Client: What is the target, and which site is involved?

Consultant: It is bS16, a protein of the bacterial small ribosomal subunit. The site spans helices near its C-terminus, adjoining loops and a strand near its N-terminus.

Client: Here are the sequences, each numbered sequentially from its first residue.

Target: MLVKIRLMRIGSKKNPFYRIVATDSRSPRDGKFLEILGHYDPRKKPHHVEINTDRVKDWISKGAQPTVRVGRLISELN

Starting nanobody: QVQLVETGGGLVQPGGSLRLSCAASGFTLDDNIYGWARQVPGKGLEWVSYIFSGGLEIYQDSVKGRFTISRDNAKSTVYLQMNSLKPEDTAVYYCATKSESEDDDDDIISWGQGTQVTVSS

Predicted complex (target, then binder):
Amino acid sequence: MLVKIRLMRIGSKKNPFYRIVATDSRSPRDGKFLEILGHYDPRKKPHHVEINTDRVKDWISKGAQPTVRVGRLISELN
Amino acid sequence: QVQLVETGGGLVQPGGSLRLSCAASGFTLDDNIYGWARQVPGKGLEWVSYIFSGGLEIYQDSVKGRFTISRDNAKSTVYLQMNSLKPEDTAVYYCATKSESEDDDDDIISWGQGTQVTVSS
Repeated sequence: MLVKIRLMRIGSKKNPFYRIVATDSRSPRDGKFLEILGHYDPRKKPHHVEINTDRVKDWISKGAQPTVRVGRLISELN
Repeated sequence: QVQLVETGGGLVQPGGSLRLSCAASGFTLDDNIYGWARQVPGKGLEWVSYIFSGGLEIYQDSVKGRFTISRDNAKSTVYLQMNSLKPEDTAVYYCATKSESEDDDDDIISWGQGTQVTVSS
């Protein structure tokens, strides 16, 4: 099972809000997720990001792969 | 489309070292994630290491402390320094890059042709 860490849109296209989730790479985009790892609100200035870094590191150590967008959000926390 | 060319593979004795290189062309390097995957004979493809644009380095547990990923943006090149090699590291090593697609949840992955690493006494 390949796990990815990706954004799941909760809001709409015109008013987006995201959860950061661990999902099975075979699951549909809007399907069930394995764990919620945070949220991302691009509507705020500056944009708001909240990431459970301990859980993200644990998933990554088990072979989970962040998407490019999630990787950028993780990099901003440094 | 990204072009990726791996070099540096070969035959080495257990405990030896190799440095793999991945030359990238045809794109802007700063926005992508670069990594290495390997295909062990008779097994599926497994990731080895990735380096993110912000400098975060991620390693599979089995290679931590032995392998080091790095990049040189000026040369558009990504490296994998492999030390303390073991027979189980024998595989075809592929350079890979991930780039953002228009969909938030699916990245575009591009692969090189692969370079053989054989660790045998």

Consultant: All structures and effects of substitutions here are computed, not measured. The starting nanobody has no reliable modelled pose. Each design is built on, and compared with, the best design so far.

Client: What does p.Ser53Phe do in the nanobody's CDR2?

Consultant: Without a reliable pose, Ser53 has no assignable contacts. The modelled interface improves, and Phe53 is kept. It makes a backbone hydrogen bond with target Ser75, and its ring probably supplies a surface for the helix to rest against.

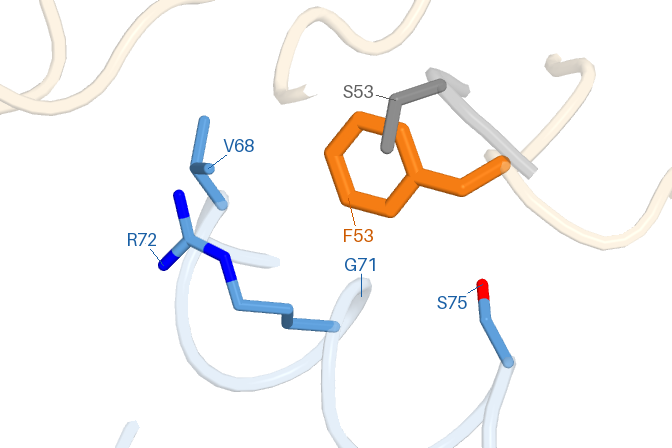
The p.Ser53Phe substitution near target Val68, Gly71, Arg72 and Ser75, with the old side chain gray, the new orange and target residues blue. Each close-up shows one of several predicted models, with close polar atoms joined by dashes; the discussion ignores those that don't recur across predictions.

Client: And p.Asp106Glu in CDR3?

Consultant: Asp106 only grazes target Lys4. Predicted binding is essentially unchanged, so Asp stays. The longer Glu forms a salt bridge with Lys4, but an exposed charge pair may gain little over contact with water.

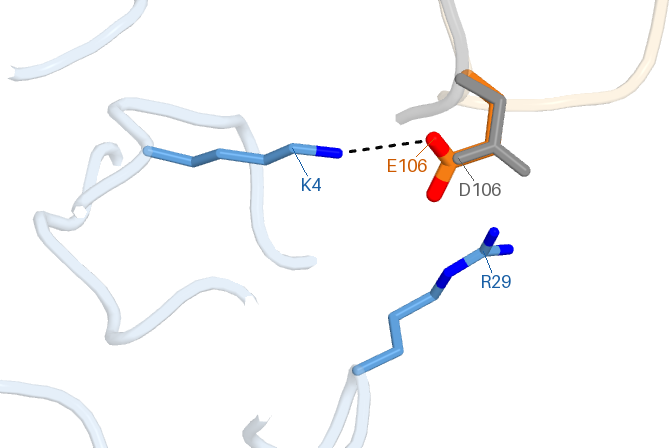
The p.Asp106Glu substitution with target Lys4 and Arg29.

Client: What about p.Tyr50Ile in CDR2?

Consultant: Tyr50 rests against target Ile60 and Pro66. The design scores lower and is dropped. Ile50 retains only Pro66, and binder Asp61 leaves target Ser61, though contacts appear elsewhere. Ile is probably too short to span the nonpolar patch.

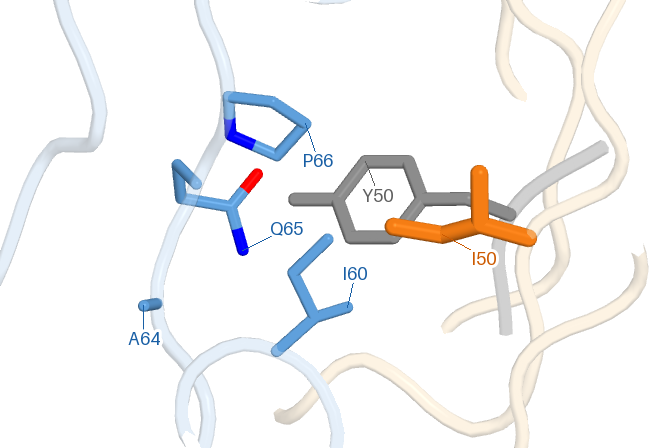
The p.Tyr50Ile substitution with target Ile60 and Pro66.

Client: How does p.Asp105Val fare?

Consultant: Asp105, in CDR3, lies against target Arg6 and forms a salt bridge with it. The substitution is computed to be unfavorable, so Asp remains. Val makes no lasting contact, presumably because it cannot pair with the positive charge.

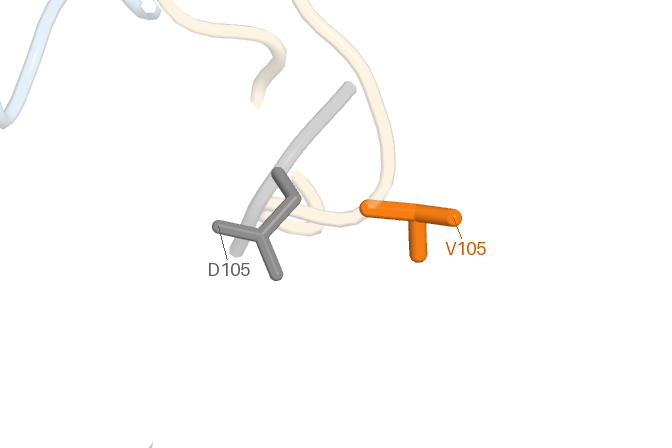
The p.Asp105Val substitution, with the old binder overlaid on the new pose.

Client: Is p.Gly54Lys any different?

Consultant: Gly54, in CDR2, brushes target Ser75. Predicted binding is improved, and Lys54 is carried forward. It also just brushes Ser75, so these contacts leave the gain unexplained.

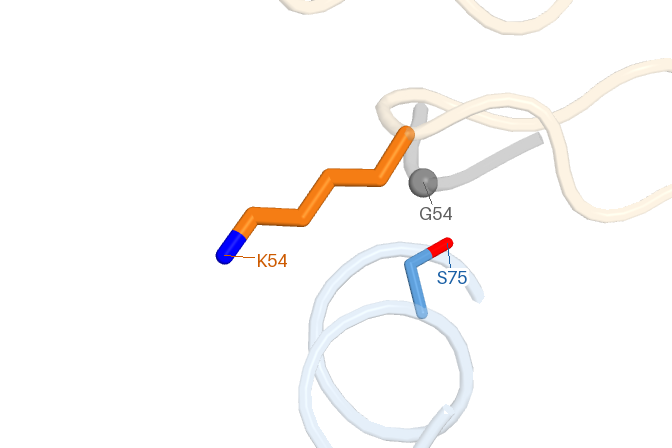
The p.Gly54Lys substitution beside target Ser75.

Client: What happens with p.Tyr50Arg?

Consultant: This replaces the ring lying on target Ile60 and Pro66. The modelled interface deteriorates sharply, and Tyr stays. No reliable pose remains, possibly because a charged group is costly to bury against nonpolar residues.

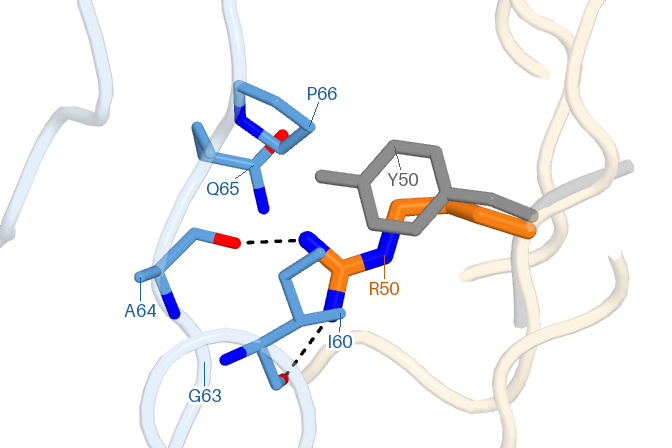
The p.Tyr50Arg substitution near target Ile60, Gln65 and Pro66.

Client: And p.Ser99Asn in CDR3?

Consultant: Ser99 has only marginal contact with target Val68. The design scores far lower and is discarded. Asn99 is equally marginal, but binder Phe52 loses target Ile74, and Phe53 loses target Val68 and Gly71. Binder Asp104 gains target Leu7 and Thr67. A shifted pose may be costing the aromatic packing.

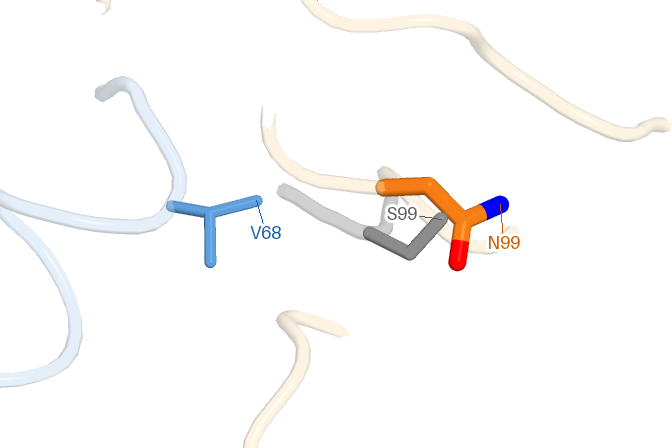
The p.Ser99Asn substitution beside target Val68.

Client: What about p.Ser99Thr?

Consultant: From the same light touch on target Val68, the substitution is predicted to be harmless but no help, so Ser stays. Thr also skims Val68, and probably resembles Ser enough to preserve the loop.

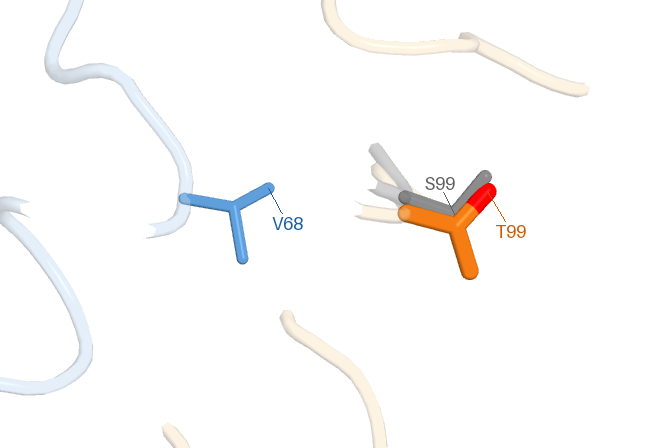
The p.Ser99Thr substitution beside target Val68.

Client: How does p.Asp31Glu + p.Tyr50Lys + p.Glu100Lys + p.Asp107Asn do?

Consultant: Asp31, in CDR1, grazes target Arg72, while Tyr50 covers target Ile60 and Pro66. In CDR3, Glu100 lies against target Val68 and Arg69 and pairs with Arg69 and Arg72. Asp107 contacts target Thr67 and Val68, hydrogen bonding to the latter's backbone.

Predicted binding is greatly reduced, and none is kept. The pose becomes uncertain. Losing the ring and placing Lys beside two arginines are plausible causes, but cannot be separated.

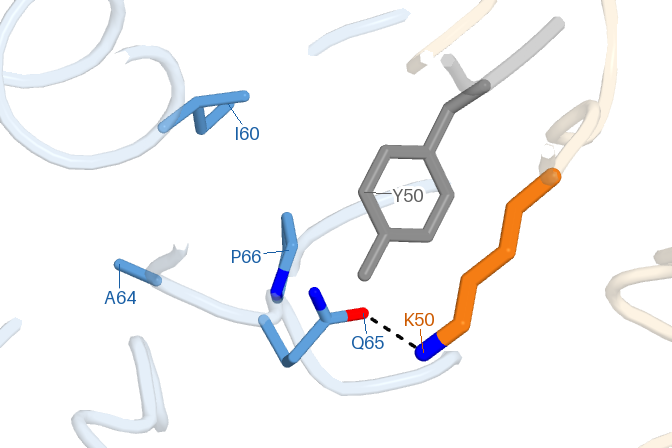
The p.Tyr50Lys substitution near target Ile60 and Pro66.

Client: And p.Lys54Thr?

Consultant: Lys54 makes only glancing contact with target Ser75. The substitution is computed to be very unfavorable, so Lys remains. With Thr there is no dependable pose. So slight a contact cannot explain that, though a branched side chain might strain a loop that accepts Gly and Lys.

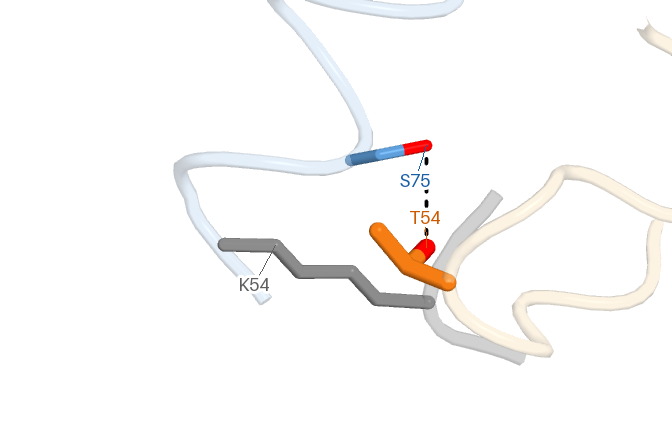
The p.Lys54Thr substitution beside target Ser75.

Client: What does p.Asn32Arg do in CDR1?

Consultant: Asn32 has no consistent target contact. The design scores above the best design so far and replaces it. Arg32 has none either, so any benefit is presumably indirect.

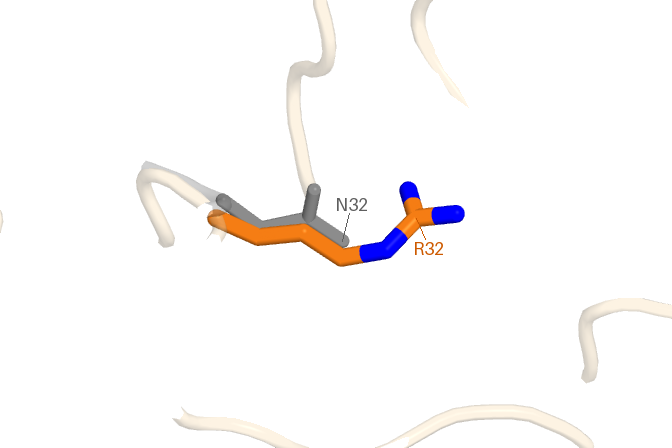
The p.Asn32Arg substitution, with no target residue close enough to draw.

Client: What about p.Ile33Tyr + p.Phe53Pro + p.Ser99Gln + p.Asp105Gly?

Consultant: Ile33, in CDR1, leans on target Val68, which Ser99 grazes. Phe53 covers target Val68, Gly71, Arg72 and Ser75, with a backbone hydrogen bond to Ser75. Asp105 pairs with target Arg6.

The modelled interface deteriorates greatly, and the set is dropped. Tyr33 meets target Gly71, Pro53 loses steady contact, Gln99 grazes Val68, and Gly105 merely brushes target Arg29. Two other salt bridges disappear while one forms. Lost packing and charge pairing probably contribute, though no single substitution can be blamed.

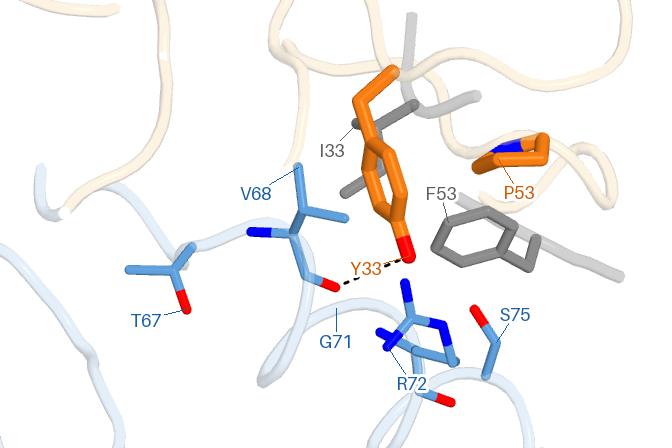
The p.Ile33Tyr and p.Phe53Pro substitutions near target Val68, Gly71, Arg72 and Ser75.

Client: How about p.Tyr50Asn?

Consultant: Tyr50 still sits on target Ile60 and Pro66. The substitution is predicted to be very harmful and is rejected. Asn50 hydrogen bonds to target Gln65, but leaves the patch, while binder Phe52 and Ile58 lose target Ile74 and Lys57, respectively. One polar bond apparently cannot replace the ring.

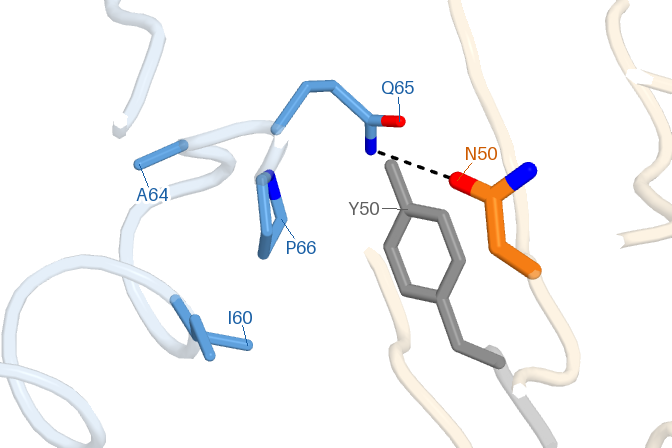
The p.Tyr50Asn substitution near target Ile60, Gln65 and Pro66.

Client: And p.Gly55Asn + p.Lys98Leu + p.Ser99Glu + p.Ser101Gly?

Consultant: Gly55 in CDR2 and Ser101 in CDR3 lack steady contacts. Lys98 hydrogen bonds to the backbone of target Pro66, and Ser99 skims target Val68.

The modelled interface improves, and all four are kept. Asn55 and Gly101 remain without steady contacts, Leu98 brushes target Gln65, Pro66 and Val68, and Glu99 skims Val68. Framework Trp47 gains a hydrogen bond to Gln65, while binder Asp31 loses a salt bridge with target Arg72. The nanobody may settle better, but no one substitution earns the credit.

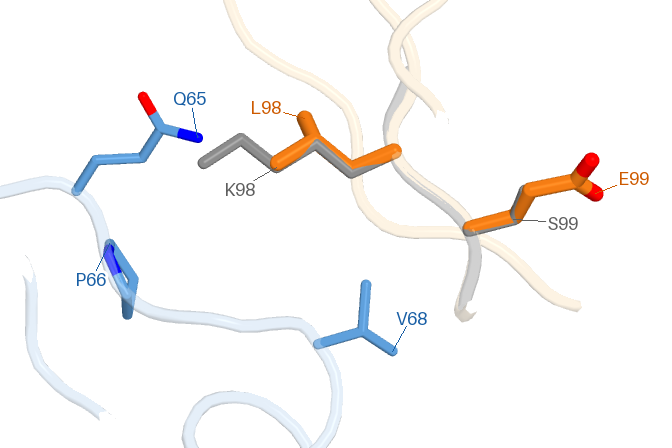
The p.Lys98Leu and p.Ser99Glu substitutions near target Gln65, Pro66 and Val68.

Client: What comes of p.Tyr50Gln + p.Phe52Asn + p.Ile58Val + p.Asp106Trp?

Consultant: In CDR2, Tyr50 contacts target Ile60 and Pro66, Phe52 target Pro66, Gly71 and Ile74, and Ile58 target Lys57 and Ile60. Asp106 grazes target Arg29. The design scores far below the best design so far and is discarded. It has no reliable pose. Removing two rings is a likely cause, though the four effects are entangled.

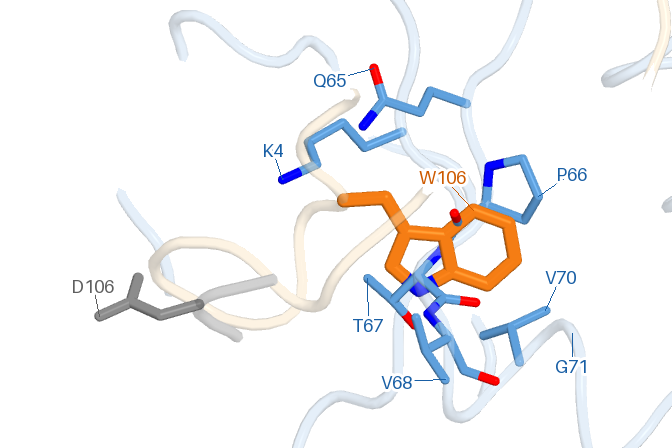
The p.Asp106Trp substitution near target Lys4, Thr67 and Val68, with the variant overlaid on the earlier pose.

Client: And p.Phe52Gln alone?

Consultant: Phe52 nestles against target Pro66, Gly71 and Ile74. Predicted binding is steeply reduced, so Phe stays. The pose becomes uncertain, suggesting that a flexible amide cannot fill this nonpolar surface as a ring does.

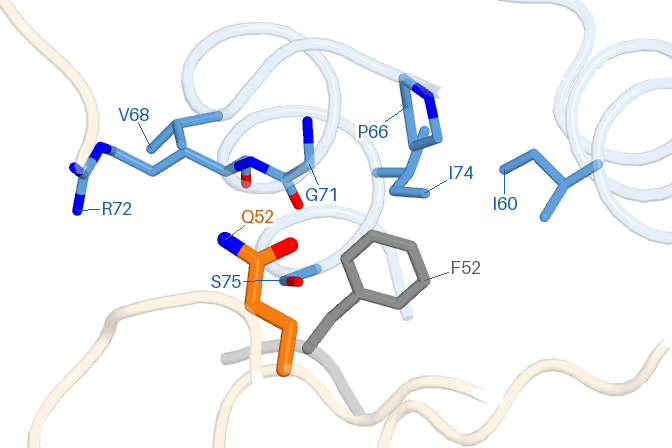
The p.Phe52Gln substitution near target Pro66, Gly71 and Ile74, with the variant overlaid on the earlier pose.

Client: What does p.Asp107Gln do?

Consultant: Asp107 lies against target Thr67 and Val68 and bonds to the Val68 backbone. The substitution is computed to be unfavorable and is dropped. Gln keeps that bond and Thr67, but loses the Val68 packing, and binder Trp47 loses its bond to target Gln65. A short, charged side chain probably fits this helix start better.

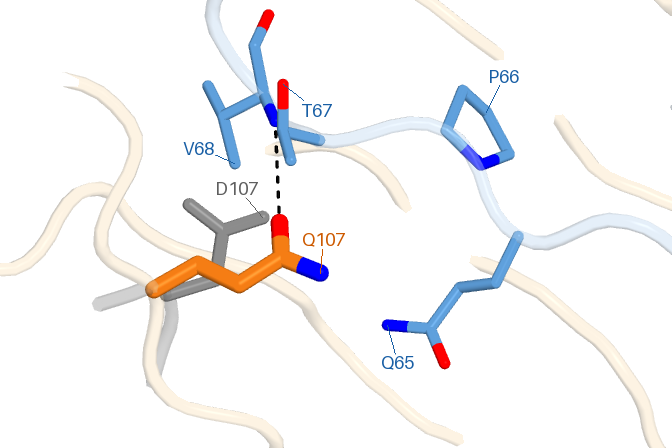
The p.Asp107Gln substitution with target Thr67 and Val68.

Client: And p.Phe53Gly?

Consultant: Phe53 covers target Val68, Gly71 and Arg72 and makes a backbone bond with Ser75. The modelled interface deteriorates markedly, so Phe remains. Gly53 has no lasting contact, and binder Phe52 loses target Ile74, suggesting that the ring also steadies its neighbor.

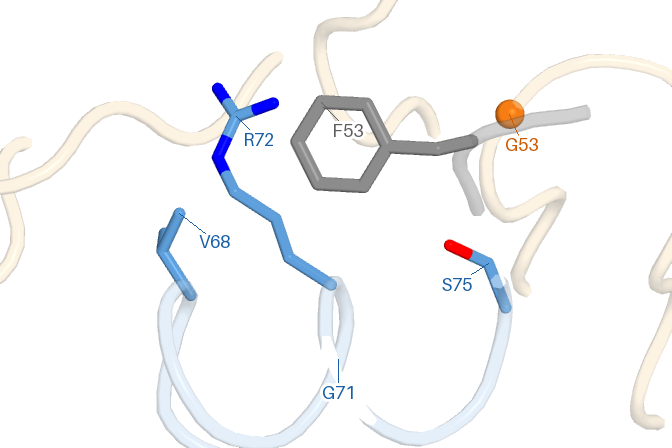
The p.Phe53Gly substitution near target Val68, Gly71, Arg72 and Ser75.

Client: Which design is best overall?

Consultant: The one carrying p.Asn32Arg + p.Ser53Phe + p.Gly54Lys + p.Gly55Asn + p.Lys98Leu + p.Ser99Glu + p.Ser101Gly. It scores far above the start, with moderate confidence in its predicted interface.

Its sequence is: QVQLVETGGGLVQPGGSLRLSCAASGFTLDDRIYGWARQVPGKGLEWVSYIFFKNLEIYQDSVKGRFTISRDNAKSTVYLQMNSLKPEDTAVYYCATLEEGEDDDDDIISWGQGTQVTVSS

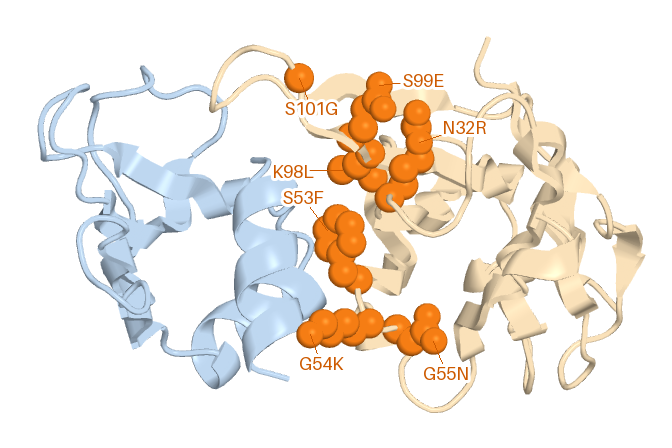
The final complex, with target pale blue, binder pale orange and side chains differing from the start as orange spheres.

Client: So what does this target want from a binder?

Consultant: The predictions favor an aromatic core in CDR2: Tyr50 on target Ile60 and Pro66, Phe52 on target Pro66, Gly71 and Ile74, and Phe53 on target Val68, Gly71 and Arg72. Binder Ile33, Leu56 and Ile58 extend the nonpolar packing, while framework Trp47 and Asp61 hydrogen bond to target Gln65 and Ser61, respectively.

They also favor an acidic CDR3, with Asp105 pairing with target Arg6 and Arg29, and Asp107 bonding to the target Val68 backbone. Binder Glu100 and Asp104 pair with target Arg69, and Glu100 also with Arg72, though neither is tested alone. Binder Lys54, which reaches target Glu76 in the final model, is preferred over Gly or Thr.

The predictions argue against shrinking the three rings or replacing them with polar side chains, and against removing the charge at binder position 105 or 107. They also disfavor Asn at binder position 99, where even a lightly touching residue appears able to shift the pose.